The binder covers a surface of TonB, an energy transducer from Gemmatimonas sp., made mostly of loops and the strand beside them. Acidic side chains and accessible backbone lie next to a hydrophobic, largely aromatic patch.

Target: MPDERPQMLNDDLPFRYPVAMYQRKVQGNVILRLFVDADGRVVPDSIRIAEPSGHAALDSAALAGASQLRFRPARLRGTPMAVVLRYPVHFRHPQGAPLPADSL

Starting nanobody: DVQLQASGGGSVQAGGSLRLSCVASQNISIFNILGWYRQVPGSQRERVALIKDGGTIYAGSVEGRFTISRDNAKNSIYLQMNNLKPEDSAVYYCRASNFFPYWGQGTQVTVSS

Numbering is sequential along each chain, not by an antibody scheme. All structures are computational predictions, and every outcome is calculated from the modelled interface rather than measured. Each variant is made from, and compared with, the best design so far, called the incumbent.

## Variant 1: CDR1 and CDR3

The mutations are I30→V/F99→W/Y102→I. Binder I30 rests on target R92 and P94, and Y102 grazes target Y22. F99 sits among target L13, F15, Y17, V89 and F91, the hydrophobic patch. Predicted affinity is lower. V30 adds target H93 and I102 has no steady contact, while W99 touches only target Y17 and Y22. Tryptophan may be too large for the patch, though its effect is not isolated.

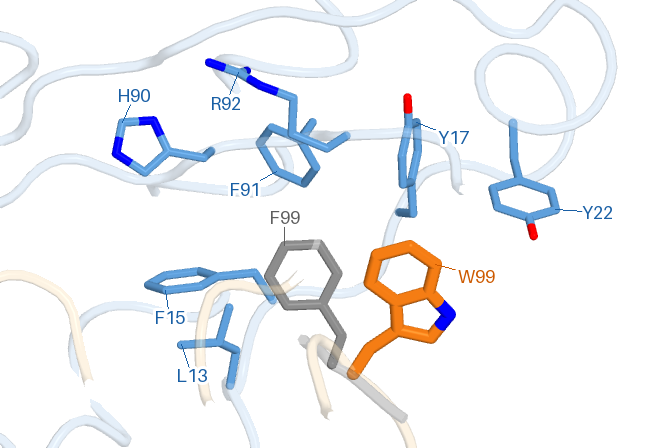
F99→W near target F15, Y17 and Y22, with the old side chain gray, the new one orange and target residues blue. Only one of the repeated predictions is pictured each time, with dashes for its possible hydrogen bonds; the text follows the consensus of the predictions, so the two can differ.

## Variant 2: position 99

F99→Y adds a hydroxyl to the ring in the target's hydrophobic patch. This is predicted to weaken binding. No reliable pose emerges; burying a polar group here is probably costly.

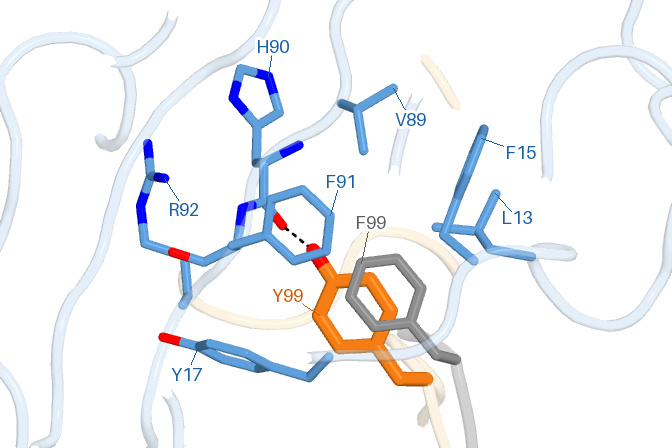
F99→Y beside target L13, F15, Y17 and F91.

## Variant 3: position 55

G55→V replaces a CDR2 glycine with no steady target contact. Predicted affinity rises, and V55 is carried forward. Valine makes no steady contact either, so the contacts leave the gain unexplained.

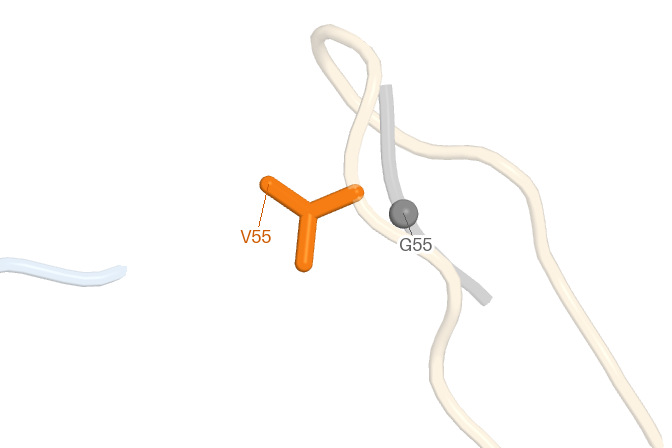
G55→V, with no target residue close enough to draw.

## Variant 4: positions 26, 32 and 95

In Q26→I/N32→Q/R95→K, the original residues touch target P94, L13 and the acidic D11–D12 pair, respectively. The set is predicted to strengthen binding and becomes the incumbent. I26 only brushes P94, and K95 preserves a hydrogen bond to D11's backbone and a salt bridge with D12. Q32 adds packing on target H90 and hydrogen bonds to the P88 and H90 backbone. Its longer reach plausibly helps, but the three mutations share the credit.

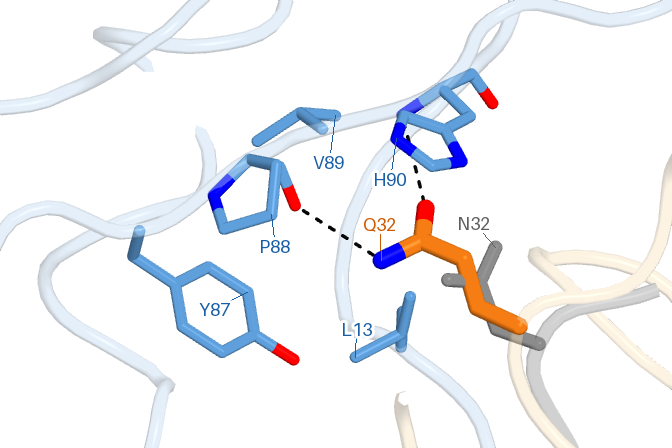
N32→Q beside target L13, P88 and H90.

## Variant 5: four CDR positions

I30→F/I33→A/K95→F/F99→Y alters the contacts with target R92, M8, D11, D12 and the hydrophobic patch. Predicted affinity falls sharply, and the pose is uncertain. Removing the charge that pairs with D12 probably compounds the cost of tyrosine at 99.

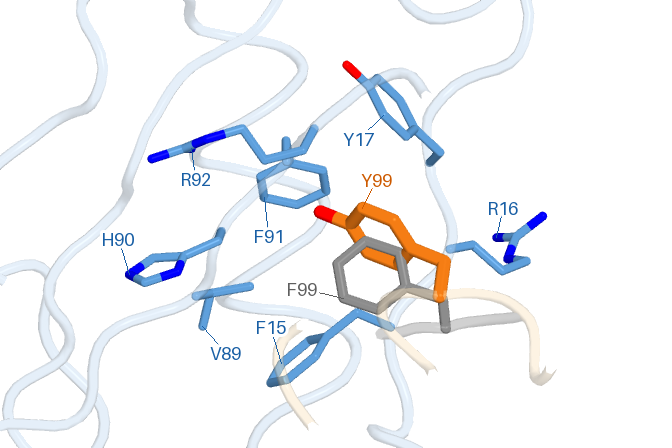
F99→Y near target F15, Y17 and F91, with the variant laid onto the earlier design's pose.

## Variant 6: all three CDRs

The mutations are I30→E/K52→H/N98→V/F99→M. Binder I30 touches target R92, K52 hydrogen-bonds to the backbone of target M8, L9 and N10, N98 pairs backbones with target L13, and F99 fills the patch. Binding is predicted to weaken greatly. Without a dependable pose, no single mutation can be blamed.

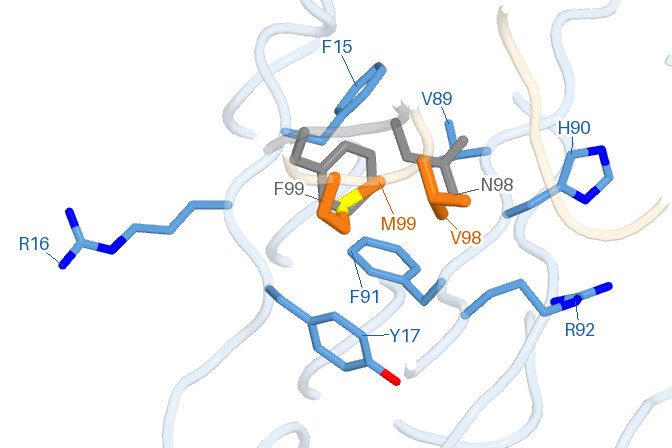
F99→M/N98→V near target F15, Y17 and F91.

## Variant 7: position 33

I33→V trims a CDR1 side chain lying against target M8 and D12. Predicted affinity drops. Valine merely skims M8 and D11, and binder K52 loses its bond to M8's backbone, suggesting that the extra carbon keeps this region snug.

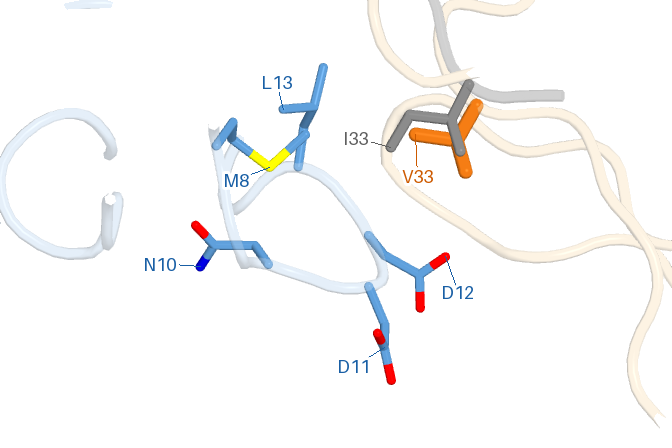
I33→V beside target M8, D11 and D12.

## Variant 8: position 33 again

I33→W puts a large ring at the same contact with target M8 and D12. Predicted affinity is far lower, with no trustworthy pose. Together with valine, this suggests a space suited to isoleucine's size.

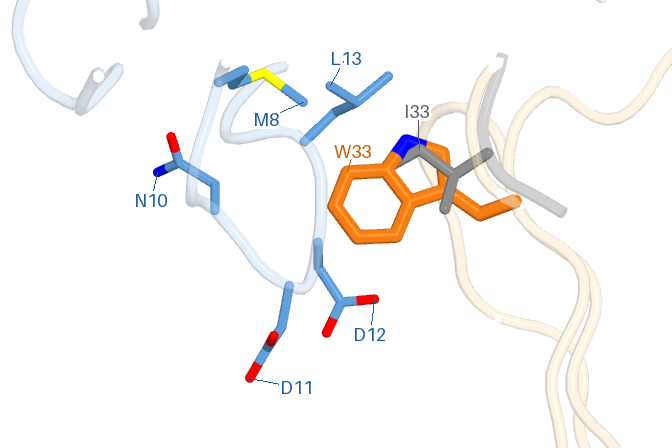
I33→W beside target M8, D12 and L13.

## Variant 9: position 30

I30→W enlarges the side chain resting on target R92. The model predicts weaker binding. W30 packs along target R92 to P94 and hydrogen-bonds to the R92 and H93 backbone, but binder Q32 loses both backbone bonds and its H90 packing. The new contacts apparently fail to repay that loss.

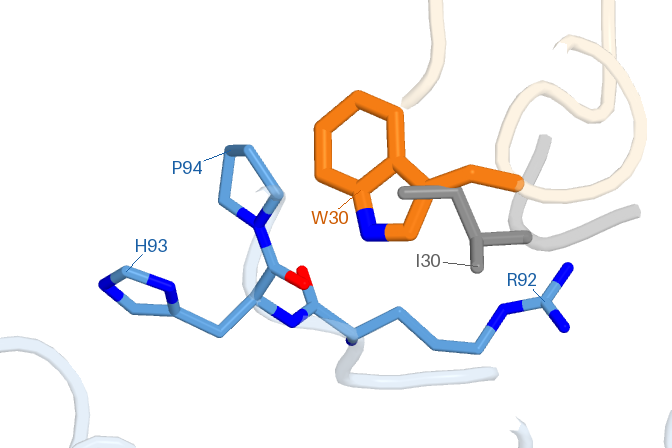
I30→W beside target R92, H93 and P94.

## Variant 10: position 53

D53→H replaces a CDR2 aspartate hydrogen-bonded to target Y87. Predicted affinity is essentially unchanged, and the incumbent stays. Histidine keeps the bond and adds packing on Y87, while binder I33 trades target M8 for L13. The negative charge seems dispensable.

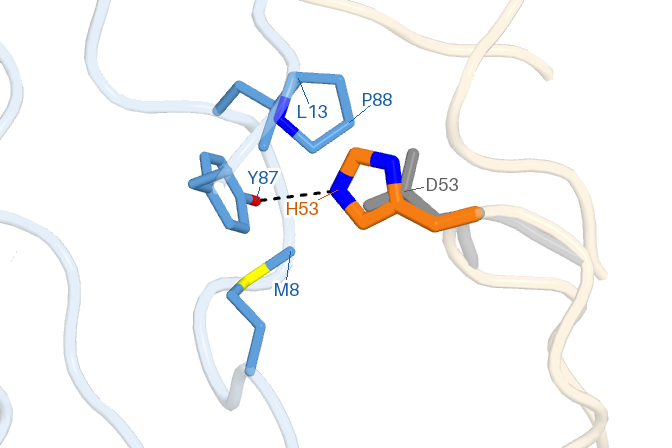
D53→H near target Y87 and P88.

## Variant 11: position 32

Q32→R changes the residue that packs on target L13 and H90 and bonds to the P88 and H90 backbone. It is predicted to strengthen binding and joins the incumbent. Arginine retains the packing and the P88 bond, but the H90 bond goes, as does binder D53's bond to target Y87. These contacts do not explain the gain; added positive charge may suit the nearby acidic loop.

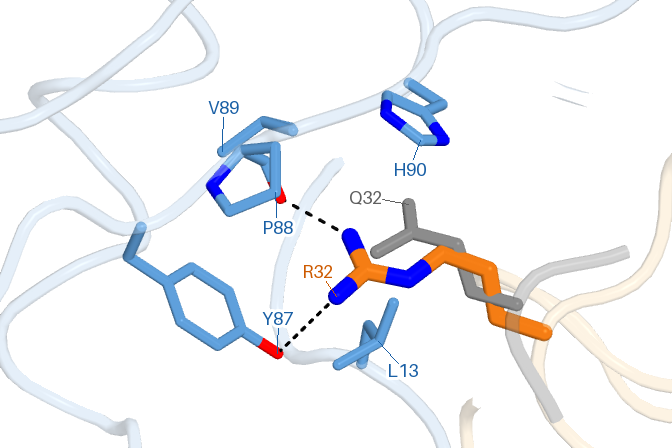
Q32→R beside target L13, P88 and H90.

## Variant 12: position 100

F100→W enlarges a CDR3 ring that only grazes target D12. A large fall in affinity is predicted. W100 reaches target Y17 and Y22, while binder R32 exchanges target H90 for Y87. Nothing here clearly accounts for so large a loss.

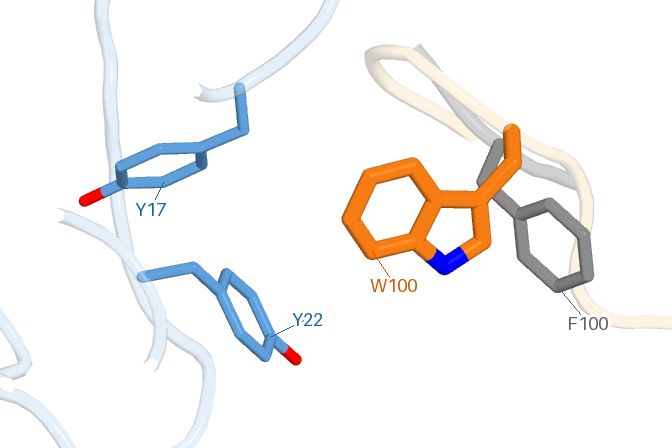
F100→W beside target Y17 and Y22.

## Variant 13: positions 29, 32 and 97

In S29→D/R32→G/S97→N, binder S29 touches target D102, R32 spans target L13, P88 and H90, and S97 hydrogen-bonds to target D12. Predicted binding is much weaker. N97 keeps its bond, but D29 and G32 make no steady contact, and binder N98 and F99 both lose target L13. Weakened anchoring around L13 is a plausible cause.

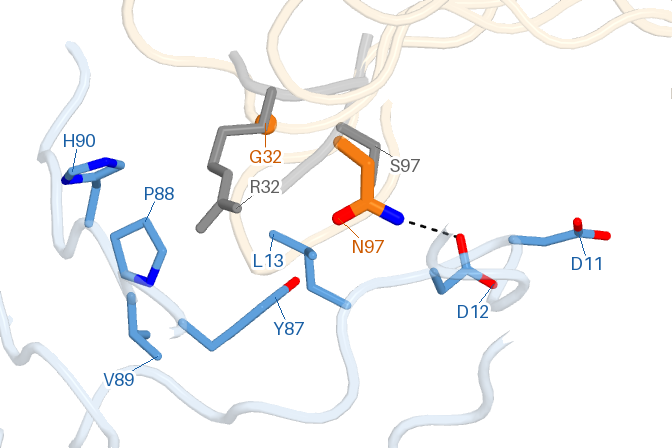
R32→G/S97→N near target D12, L13 and P88.

## Variant 14: position 95

K95→R restores the starting residue where lysine engages target D11's backbone and D12's charge. Predicted affinity drops steeply. Arginine makes the same contacts, although binder K52 loses its bond to target M8. That small difference hardly explains the size of the drop.

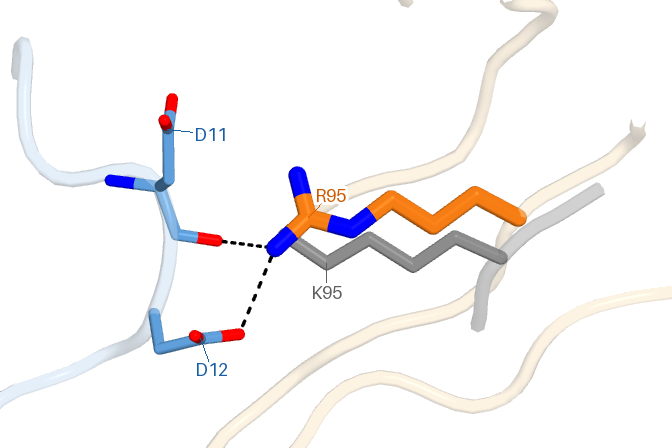
K95→R beside target D11 and D12.

## Variant 15: CDR2 and CDR3

The mutations are L50→N/K52→R/K95→R/F100→W. Binder L50 has no steady contact, K52 grips the backbone of target M8 to N10, K95 engages target D11 and D12, and F100 grazes D12. Predicted affinity is higher, and all four enter the incumbent.

R52 makes fewer backbone bonds but packs on target M8 and L9 and forms a salt bridge with D11, which N50 just touches. R95 holds D11 and D12, W100 lies on target Y17 and Y22, and binder V55 now meets target Q7. Since R95 and W100 each fared much worse alone, their value evidently depends on context, perhaps on the remodelled CDR2.

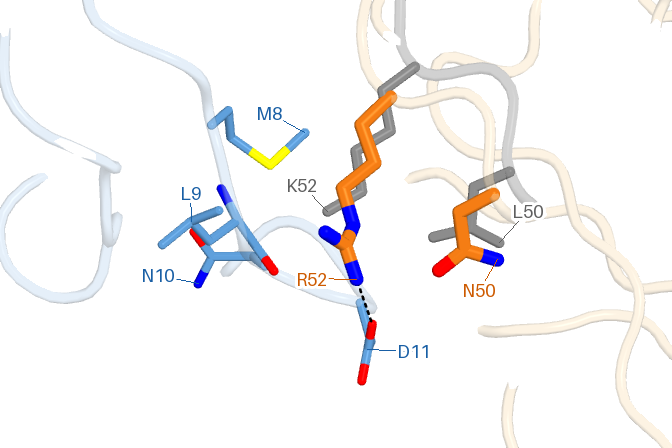
K52→R/L50→N beside target M8, L9 and D11.

## Variant 16: positions 26, 50, 52 and 99

I26→Q/N50→L/R52→K/F99→P changes light contacts with target P94 and D11, the D11 salt bridge and the ring in the patch. This is predicted to weaken binding greatly. K52 regains backbone bonds but lacks the bridge, P99 misses target V89, and binder I33 loses target M8 and D11. Both the acidic loop and the patch appear less well held.

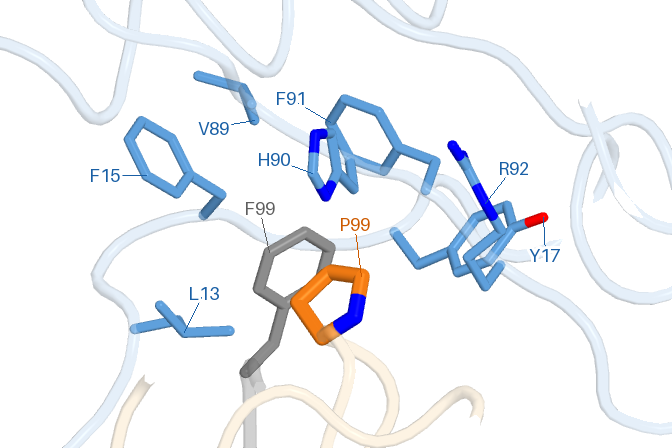
F99→P among target L13, F15, V89 and F91.

## Variant 17: positions 55, 95 and 100

V55→S/R95→S/W100→I replaces the partners of target Q7, of D11 and D12, and of Y17 and Y22. Predicted affinity ends up far lower. S55 still touches Q7, but S95 has no steady contact and I100 only brushes D12. The lost salt bridge and aromatic packing probably both matter.

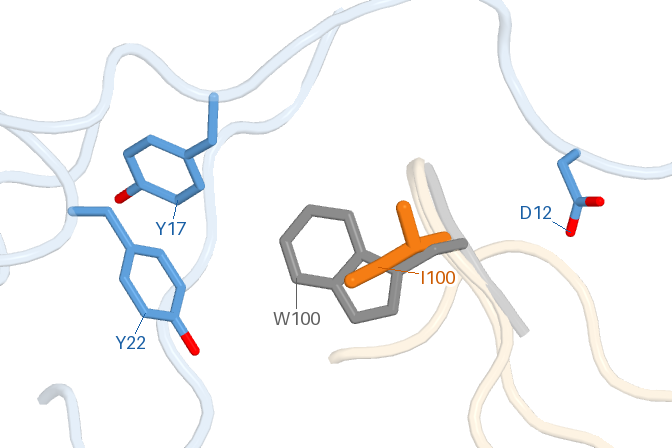
W100→I near target D12, Y17 and Y22.

## Variant 18: positions 32, 52 and 101

The mutations are R32→K/R52→K/P101→T. Binder R32 now contacts target L13, Y87 and P88, R52 holds target M8, L9 and D11, and P101 grazes target D12. Much weaker binding is predicted. K52 keeps the salt bridge and T101 bonds to D12, but the pose shifts, K32 loses Y87, and binder I33 loses its packing. Preserving charge alone appears insufficient.

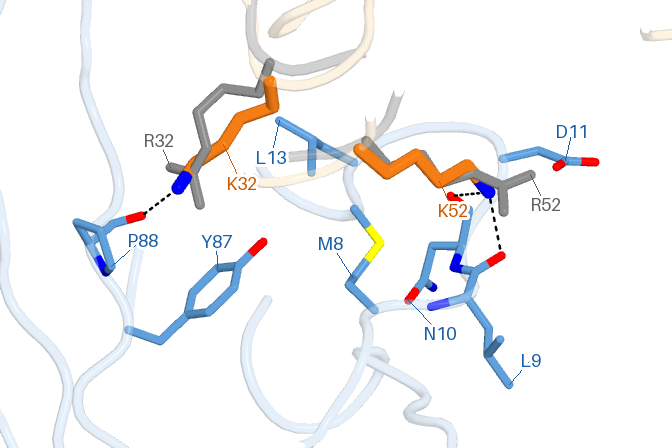
R32→K/R52→K near target M8, D11, L13 and Y87.

## What this target wants

The best design is variant 15, with a confidently modelled interface and far higher predicted affinity than the start. Its net mutations are Q26→I/N32→R/L50→N/K52→R/G55→V/F100→W.

Final nanobody: DVQLQASGGGSVQAGGSLRLSCVASINISIFRILGWYRQVPGSQRERVANIRDGVTIYAGSVEGRFTISRDNAKNSIYLQMNNLKPEDSAVYYCRASNFWPYWGQGTQVTVSS

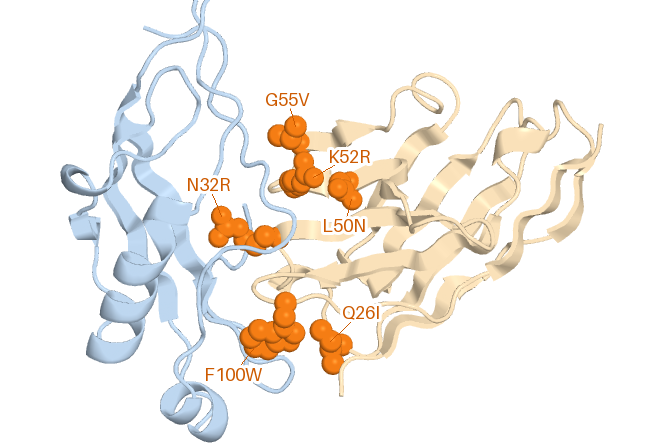
The final complex, with the target pale blue, the binder pale orange and side chains differing from the start as orange spheres.

The predictions favor phenylalanine at binder position 99 for the hydrophobic patch, and isoleucine at 33 against target M8, D11 and D12. They favor positive side chains at 52 and 95 facing target D11 and D12, supported by hydrogen bonds from binder S97 to D12 and from N98's backbone to target L13. Arginine at 32 links target L13 to the strand at Y87 and P88. Valine at 55 is preferred to glycine, while 53 tolerates aspartate or histidine.

The models argue against tyrosine at 99, valine or tryptophan at 33, and tryptophan at 30. Arginine at 95 and tryptophan at 100 are favored only together and alongside N50 and R52, so avoid introducing either alone.